Designing a minibinder against RNA polymerase subunit sigma-24

The target is RNA polymerase subunit sigma-24 from Herpetosiphon, one of the sigma factors that direct bacterial RNA polymerase to promoters. Its site is a mostly helical surface where aromatic and aliphatic side chains lie among polar ones.

Target sequence: MLVLIESLSDQEIIERAKAYDHAVLQHLYEAYSPALFRYIYYRIGDRETAEDIRADVFIKMLEGLGSFNYQGWSIASWLYRIAHDRVVDHLRRQGRRKQETLVDTVVDPADGPDQQSLASLDHAELYAALQQLTDEQAEVIILRFLQDRSIRDVAQITGRSEGAIKALQHRALNALGRLLRPVGD

Starting binder, 93 residues: SSKYESYVLSKKEIKEVLEMADILAKENAAKGNFKEAGKLFMTQFKINKVIKELAKEGSDKIEEGVEELQKEDDEVAEIVALVMKEIKKRKGQ

Predicted starting complex, target first:
Amino acid sequence: MLVLIESLSDQEIIERAKAYDHAVLQHLYEAYSPALFRYIYYRIGDRETAEDIRADVFIKMLEGLGSFNYQGWSIASWLYRIAHDRVVDHLRRQGRRKQETLVDTVVDPADGPDQQSLASLDHAELYAALQQLTDEQAEVIILRFLQDRSIRDVAQITGRSEGAIKALQHRALNALGRLLRPVGD
Amino acid sequence: SSKYESYVLSKKEIKEVLEMADILAKENAAKGNFKEAGKLFMTQFKINKVIKELAKEGSDKIEEGVEELQKEDDEVAEIVALVMKEIKKRKGQ
């Protein structure tokens, strides 16, 4: 195919995906599969489980293509919404493990974490820091700062208002700042 | 793991596997069997990714790369075996 898939509109991508256009499906998988894995892994903490959930997200995408008509949604936000739902379902089956956070972190981001500070952590250190947040707080940090999603996108992905996302973000950054403060200066 | 033996596939056979996987994936999706369709598509994409990465490196070891992928990923090995069986069935019976 001579057409650059990256230049297609979301509507054009969706229309071709509904027809199971191989090049478009390949593009969606390659474009989002690594980012979806990182999102899921940061929330679940187990590589094998995260791979299984990522595969399920793709399967659910295929299942939903026939009826996909999300007003104003990007294809990225739709894929992350599927991932969000699968992660929430998984966590509920395991019980509520992240209602309170108690895990120490080894990172001290300035004035609370920013996108570059969070991106510089290795995955184990970042996962440990995120385990100290509530599930809702960790999710907002991951989507906003590790996955570069806008507040509007995160609201769509999580099913919350933009105001709720801003408030969660503020609380999450404050919690990280307190947890990463050096003990015994 | 070694649940499935890896296929040593020629470049021609790799192309046939990719084409048949696409056909089977679309057939399964049309029947609402999205789990099998998804496995077929994802195997296809993983094989294509190996081919692209080797081409970027200037490597012509595509056959070895696809064999190694099967050794590392049981689902790929399972699906390649299933697709090869289907190819033989449709070609020569």

The site includes target Tyr20, in a loop, and the helical residues His22, Leu25, Gln26, Tyr29, Ala55, Phe58, Ile59, Leu62 and Glu63. Every structure and binding outcome here is computed rather than measured. Each round makes swaps in the working design, the best binder so far.

1. Q: Does N48S disrupt the binder's association with the target? A: No, association is predicted to improve. On binder helix 2, Asn48 hydrogen-bonds to target His22 and Gln26, whereas the shorter serine only grazes Gln26. Those bonds appear dispensable, though the contacts do not explain the gain. N48S enters the working design.

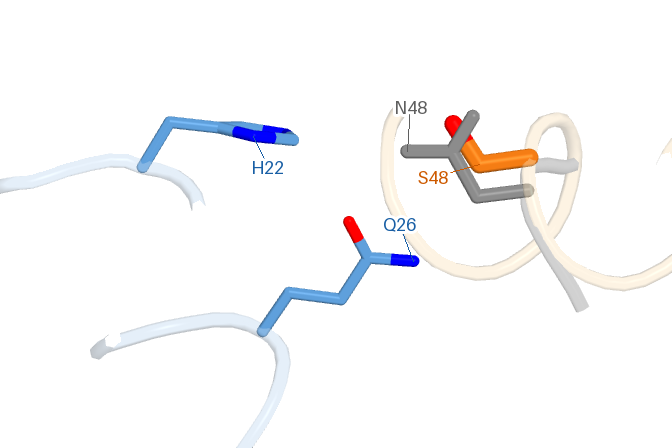
N48S beside target His22 and Gln26, with the old side chain gray, the new one orange and target residues blue. Only one of the repeated predictions is pictured each time, with dashes for its possible hydrogen bonds; the text counts only contacts that most of the models share.

2. Q: How does Q44Y/K52E compare with the working design? A: It probably underperforms by a wide margin. Binder Gln44 hydrogen-bonds to target His22, and binder Lys52 forms a salt bridge with target Glu30. The variant cannot be placed reliably. Charge repulsion at 52 or bulk at 44 could be responsible, and neither swap is kept.

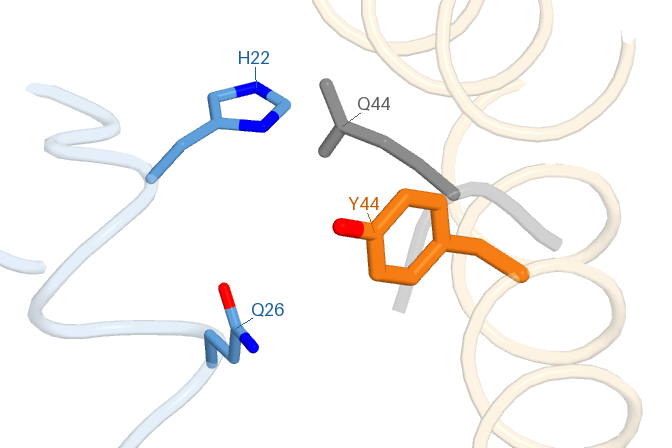
Q44Y beside target His22 and Gln26.

3. Q: Should I expect F45L to boost binding? A: No, expect a steep decline. From binder helix 2, Phe45 rests against target His22, Leu25, Gln26, Tyr29 and Phe58. With leucine, no dependable complex emerges, perhaps because a smaller, branched side chain cannot cover this patch as a flat ring does. Phe45 stays.

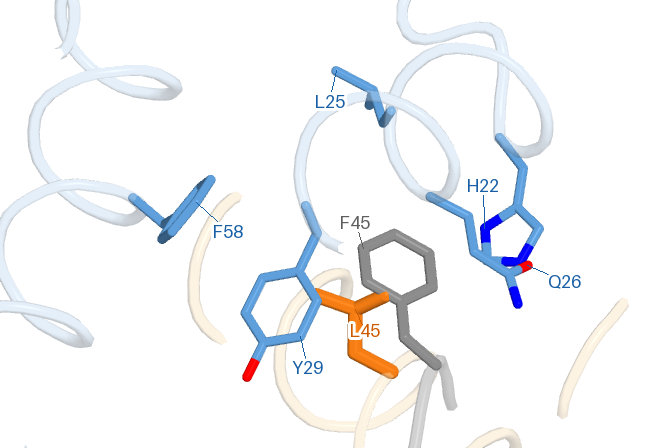
F45L among target His22, Leu25, Gln26, Tyr29 and Phe58.

4. Q: Does A29M/K52R disrupt association? A: Yes, severe disruption is predicted. On binder helix 1, Ala29 touches target Tyr20, and methionine extends to Leu62 as well. Binder Arg52 preserves the salt bridge to target Glu30, but binder Phe41 loses contact with Tyr20. Methionine may crowd that ring, although the pairing leaves the cause open. Both swaps are dropped.

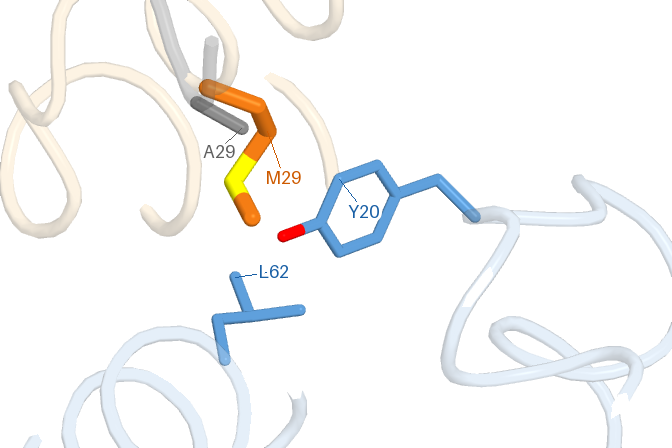
A29M beside target Tyr20 and Leu62.

5. Q: How does K26R/F41L fare against the working design? A: It probably underperforms. On binder helix 1, Arg26 keeps lysine's contact with target Tyr20 and adds hydrogen bonds to the backbone of Ala19 and Tyr20. At binder position 41, leucine retains target Phe58 and Leu62 but gives up Tyr20 and Leu25. The lost packing may outweigh the new bonds. Neither swap carries forward.

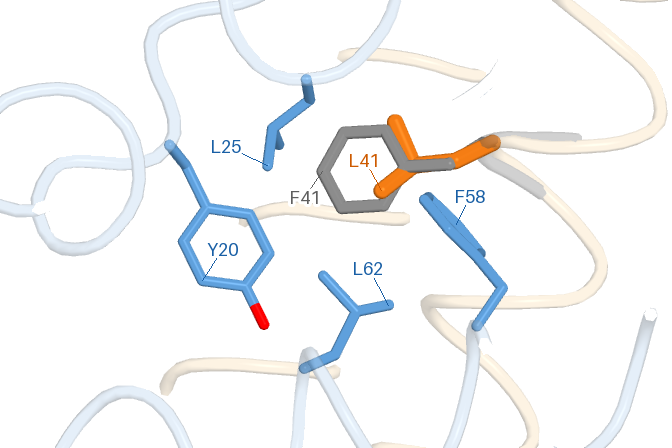
F41L among target Tyr20, Leu25, Phe58 and Leu62.

6. Q: Should I expect M20T/S48N to boost binding? A: No, expect little change. Binder position 20 makes no lasting target contact with either side chain. Restored Asn48 regains its hydrogen bonds to target His22 and Gln26, while binder Gln44 loses its bond to His22, suggesting that the amides compete. The working design keeps Met20 and Ser48.

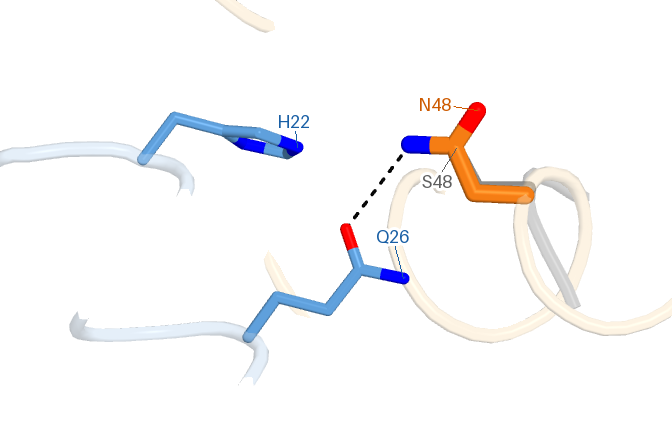
S48N beside target His22 and Gln26.

7. Q: Does F41R disrupt association? A: Yes, predicted association suffers greatly. Binder Phe41 nestles among target Tyr20, Leu25, Phe58 and Leu62, and the arginine variant has no trustworthy placement. Burying a charge among these largely nonpolar neighbours is likely to be costly. Phe41 stays.

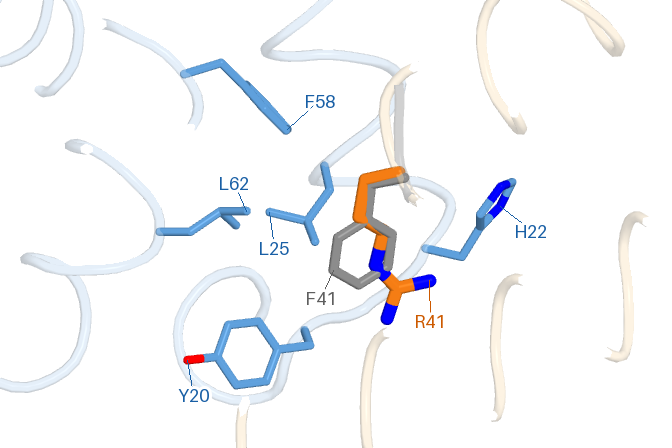
F41R laid onto the earlier design's pose, with target Tyr20, His22, Leu25, Phe58 and Leu62.

8. Q: How does M42Y/Q44H measure up to the working design? A: It probably falls far short. Binder Met42 lies against target Tyr29, Ala55, Phe58 and Ile59, while binder Gln44 bonds to target His22. The variant's position is uncertain. A rigid ring may fit poorly where flexible methionine sits, but the histidine swap could also matter. Both are discarded.

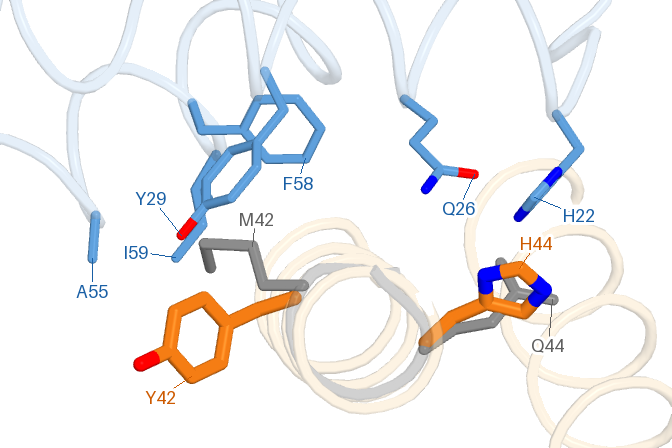
M42Y/Q44H overlaid on the earlier pose, with target His22, Gln26, Tyr29, Ala55, Phe58 and Ile59.

9. Q: Should I expect K26A/A37E to boost binding? A: No, expect a large drop. Binder Lys26 leans on target Tyr20, and binder Ala37 just brushes target Leu62. The variant yields no reliable arrangement. Shortening the lysine may remove packing, while glutamate would bring a charge near a hydrophobic side chain. Neither swap is retained.

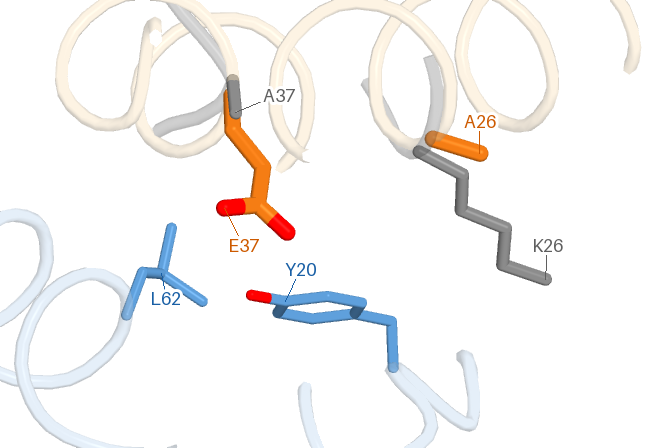
K26A/A37E overlaid on the earlier pose, with target Tyr20 and Leu62.

10. Q: Does S48W/K52Y disrupt association? A: Yes, the predicted disruption is large. Binder Ser48 scarcely reaches target Gln26, and binder Lys52 pairs with target Glu30. No convincing complex shows where the new rings go. Tyrosine cannot supply the salt bridge, and tryptophan may be too bulky, so either could contribute. The working design stands.

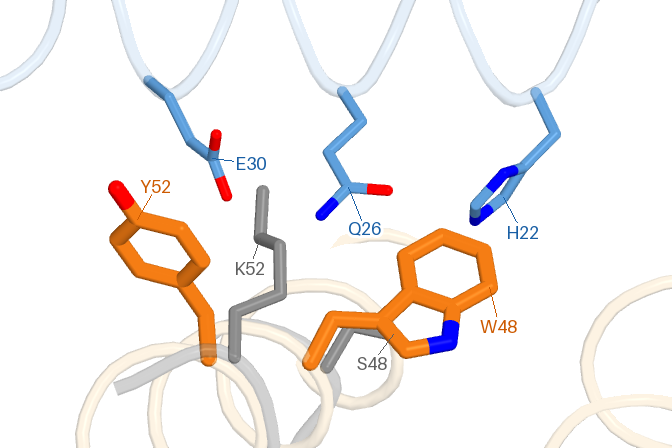
S48W/K52Y overlaid on the earlier pose, with target His22, Gln26 and Glu30.

11. Q: How does F34Y/K52E compare with the working design? A: It probably performs far worse. Binder Phe34 sits against target Leu62 and Glu63, and tyrosine adds a hydroxyl there. K52E reverses the charge facing target Glu30. As in round 2, the variant cannot be placed with confidence, which casts suspicion on the shared K52E without isolating it. Both swaps are rejected.

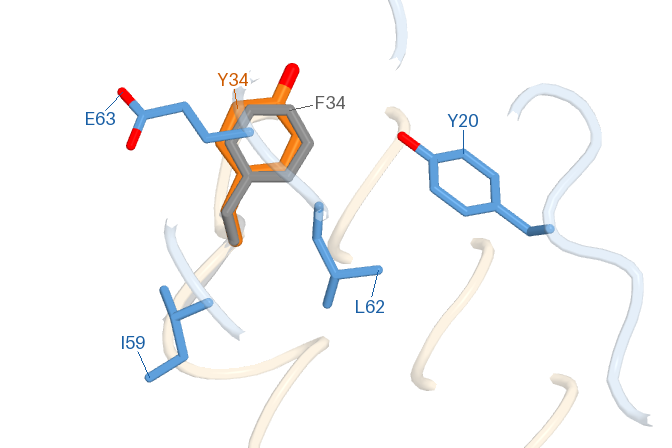
F34Y overlaid on the earlier pose, with target Tyr20, Ile59, Leu62 and Glu63.

12. Q: Should I expect F34Y/G38F to boost binding? A: No, expect a sharp decline. Binder Tyr34 still meets target Leu62 and Glu63. Binder Gly38 only skims target Phe58, Ile59 and Leu62, whereas phenylalanine presses against these plus Tyr29 and Ala55. Binder Lys35 gains target Ile59, but binder Met42 loses Ala55, Phe58 and Ile59. This exchange does not by itself explain the decline. Neither swap is kept.

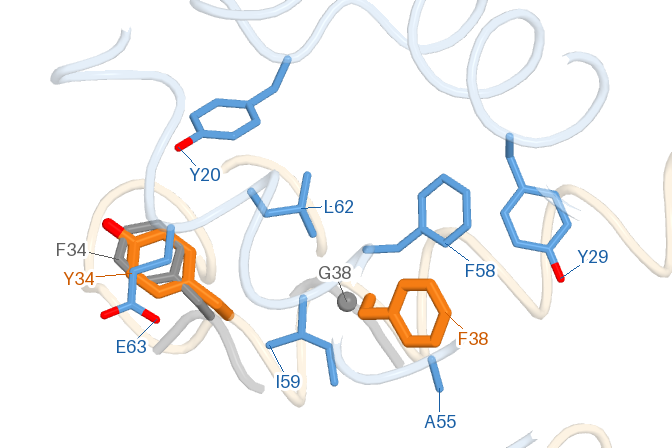
F34Y/G38F among target Tyr20, Tyr29, Ala55, Phe58, Ile59, Leu62 and Glu63.

13. Q: Does G38Y/Q44M disrupt association? A: No, stronger association is predicted. Replacing glycine, binder Tyr38 takes over target Ala55, Phe58 and Ile59 from binder Met42, and binder Lys35 again gains Ile59. Binder Met44 gives up glutamine's hydrogen bond but stays against target His22, which binder Asp22 and Phe41 now touch too. Fuller packing around that histidine may help. Since round 12 also puts a ring at 38, filling that space is no guarantee, and neither swap earns sole credit. Both join the working design.

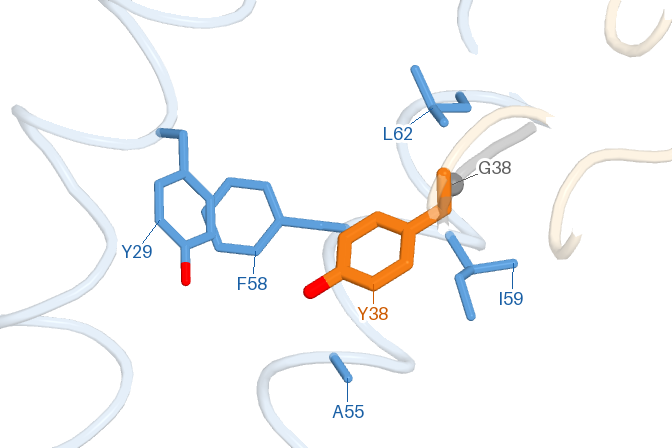
G38Y among target Tyr29, Ala55, Phe58, Ile59 and Leu62.

14. Q: How does F41Q fare against the updated working design? A: It probably underperforms. Binder Phe41 spans target Tyr20, His22, Leu25 and Leu62, but glutamine holds only Leu25. Binder Asp22 also loses target His22. Together with the leucine and arginine variants, this suggests that the position suits a broad, nonpolar ring. Phe41 remains.

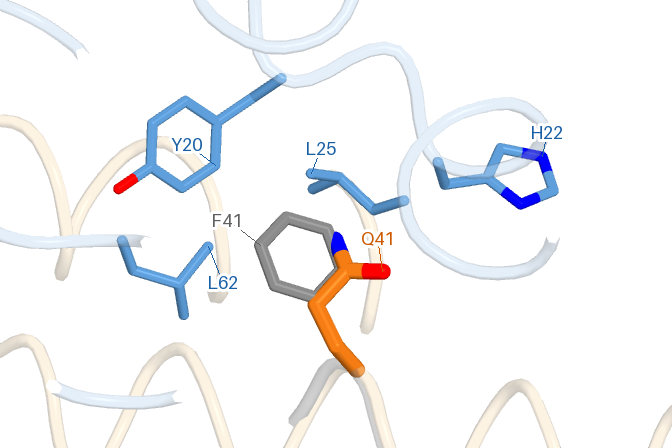
F41Q among target Tyr20, His22, Leu25 and Leu62.

15. Q: Should I expect S1M to boost binding? A: No, expect essentially no change. This position lies in a loop at the binder's amino terminus, where neither serine nor methionine steadily engages the target. The swap is not adopted.

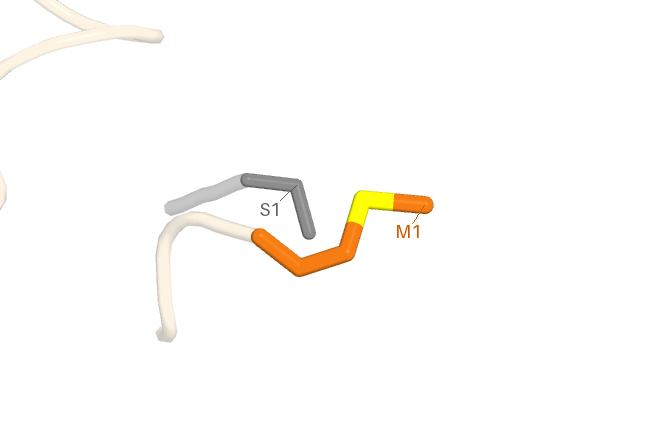
S1M, with no target residue close enough to be drawn.

The best design overall comes from round 13 and carries G38Y/Q44M/N48S. It is predicted to bind far better than the starting binder, and its interface is modelled with confidence.

Final sequence: SSKYESYVLSKKEIKEVLEMADILAKENAAKGNFKEAYKLFMTMFKISKVIKELAKEGSDKIEEGVEELQKEDDEVAEIVALVMKEIKKRKGQ

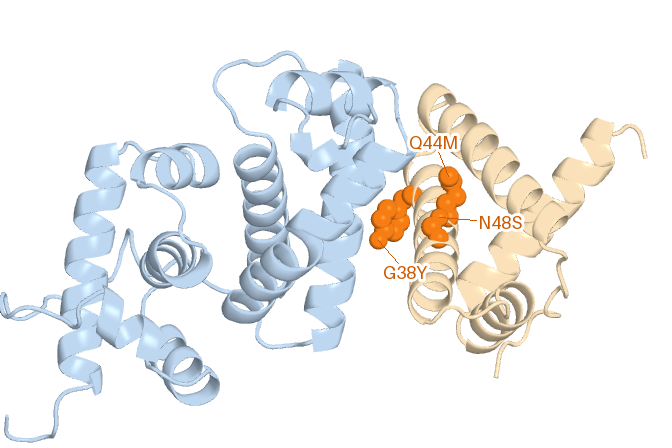
The whole final complex, with the target pale blue, the binder pale orange and side chains that differ from the start as orange spheres.

What does this target want from a binder? The predictions favor an aromatic, largely nonpolar face on binder helix 2. Single swaps give the clearest support to Phe41, against target Tyr20, His22, Leu25 and Leu62, and to Phe45, against target Leu25, Gln26 and Tyr29. Binder Tyr38 and Met44 are favored as a pair, the ring covering target Ala55, Phe58 and Ile59 and the flexible chain lying beside target His22. A small serine suits binder position 48.

With less certainty, because their swaps come paired, the predictions favor keeping the binder's long Lys26 and small Ala29 by target Tyr20, its Phe34 by target Leu62, its Met42 by target Tyr29, and a positive charge at 52, though the salt bridge to target Glu30 is not among the final contacts. They argue against smaller or polar replacements at binder position 41 and leucine at 45, and more tentatively against acids at 37 or 52 and bulk at 29 or 48. On this surface, preserving aromatic packing appears to matter more than adding hydrogen bonds.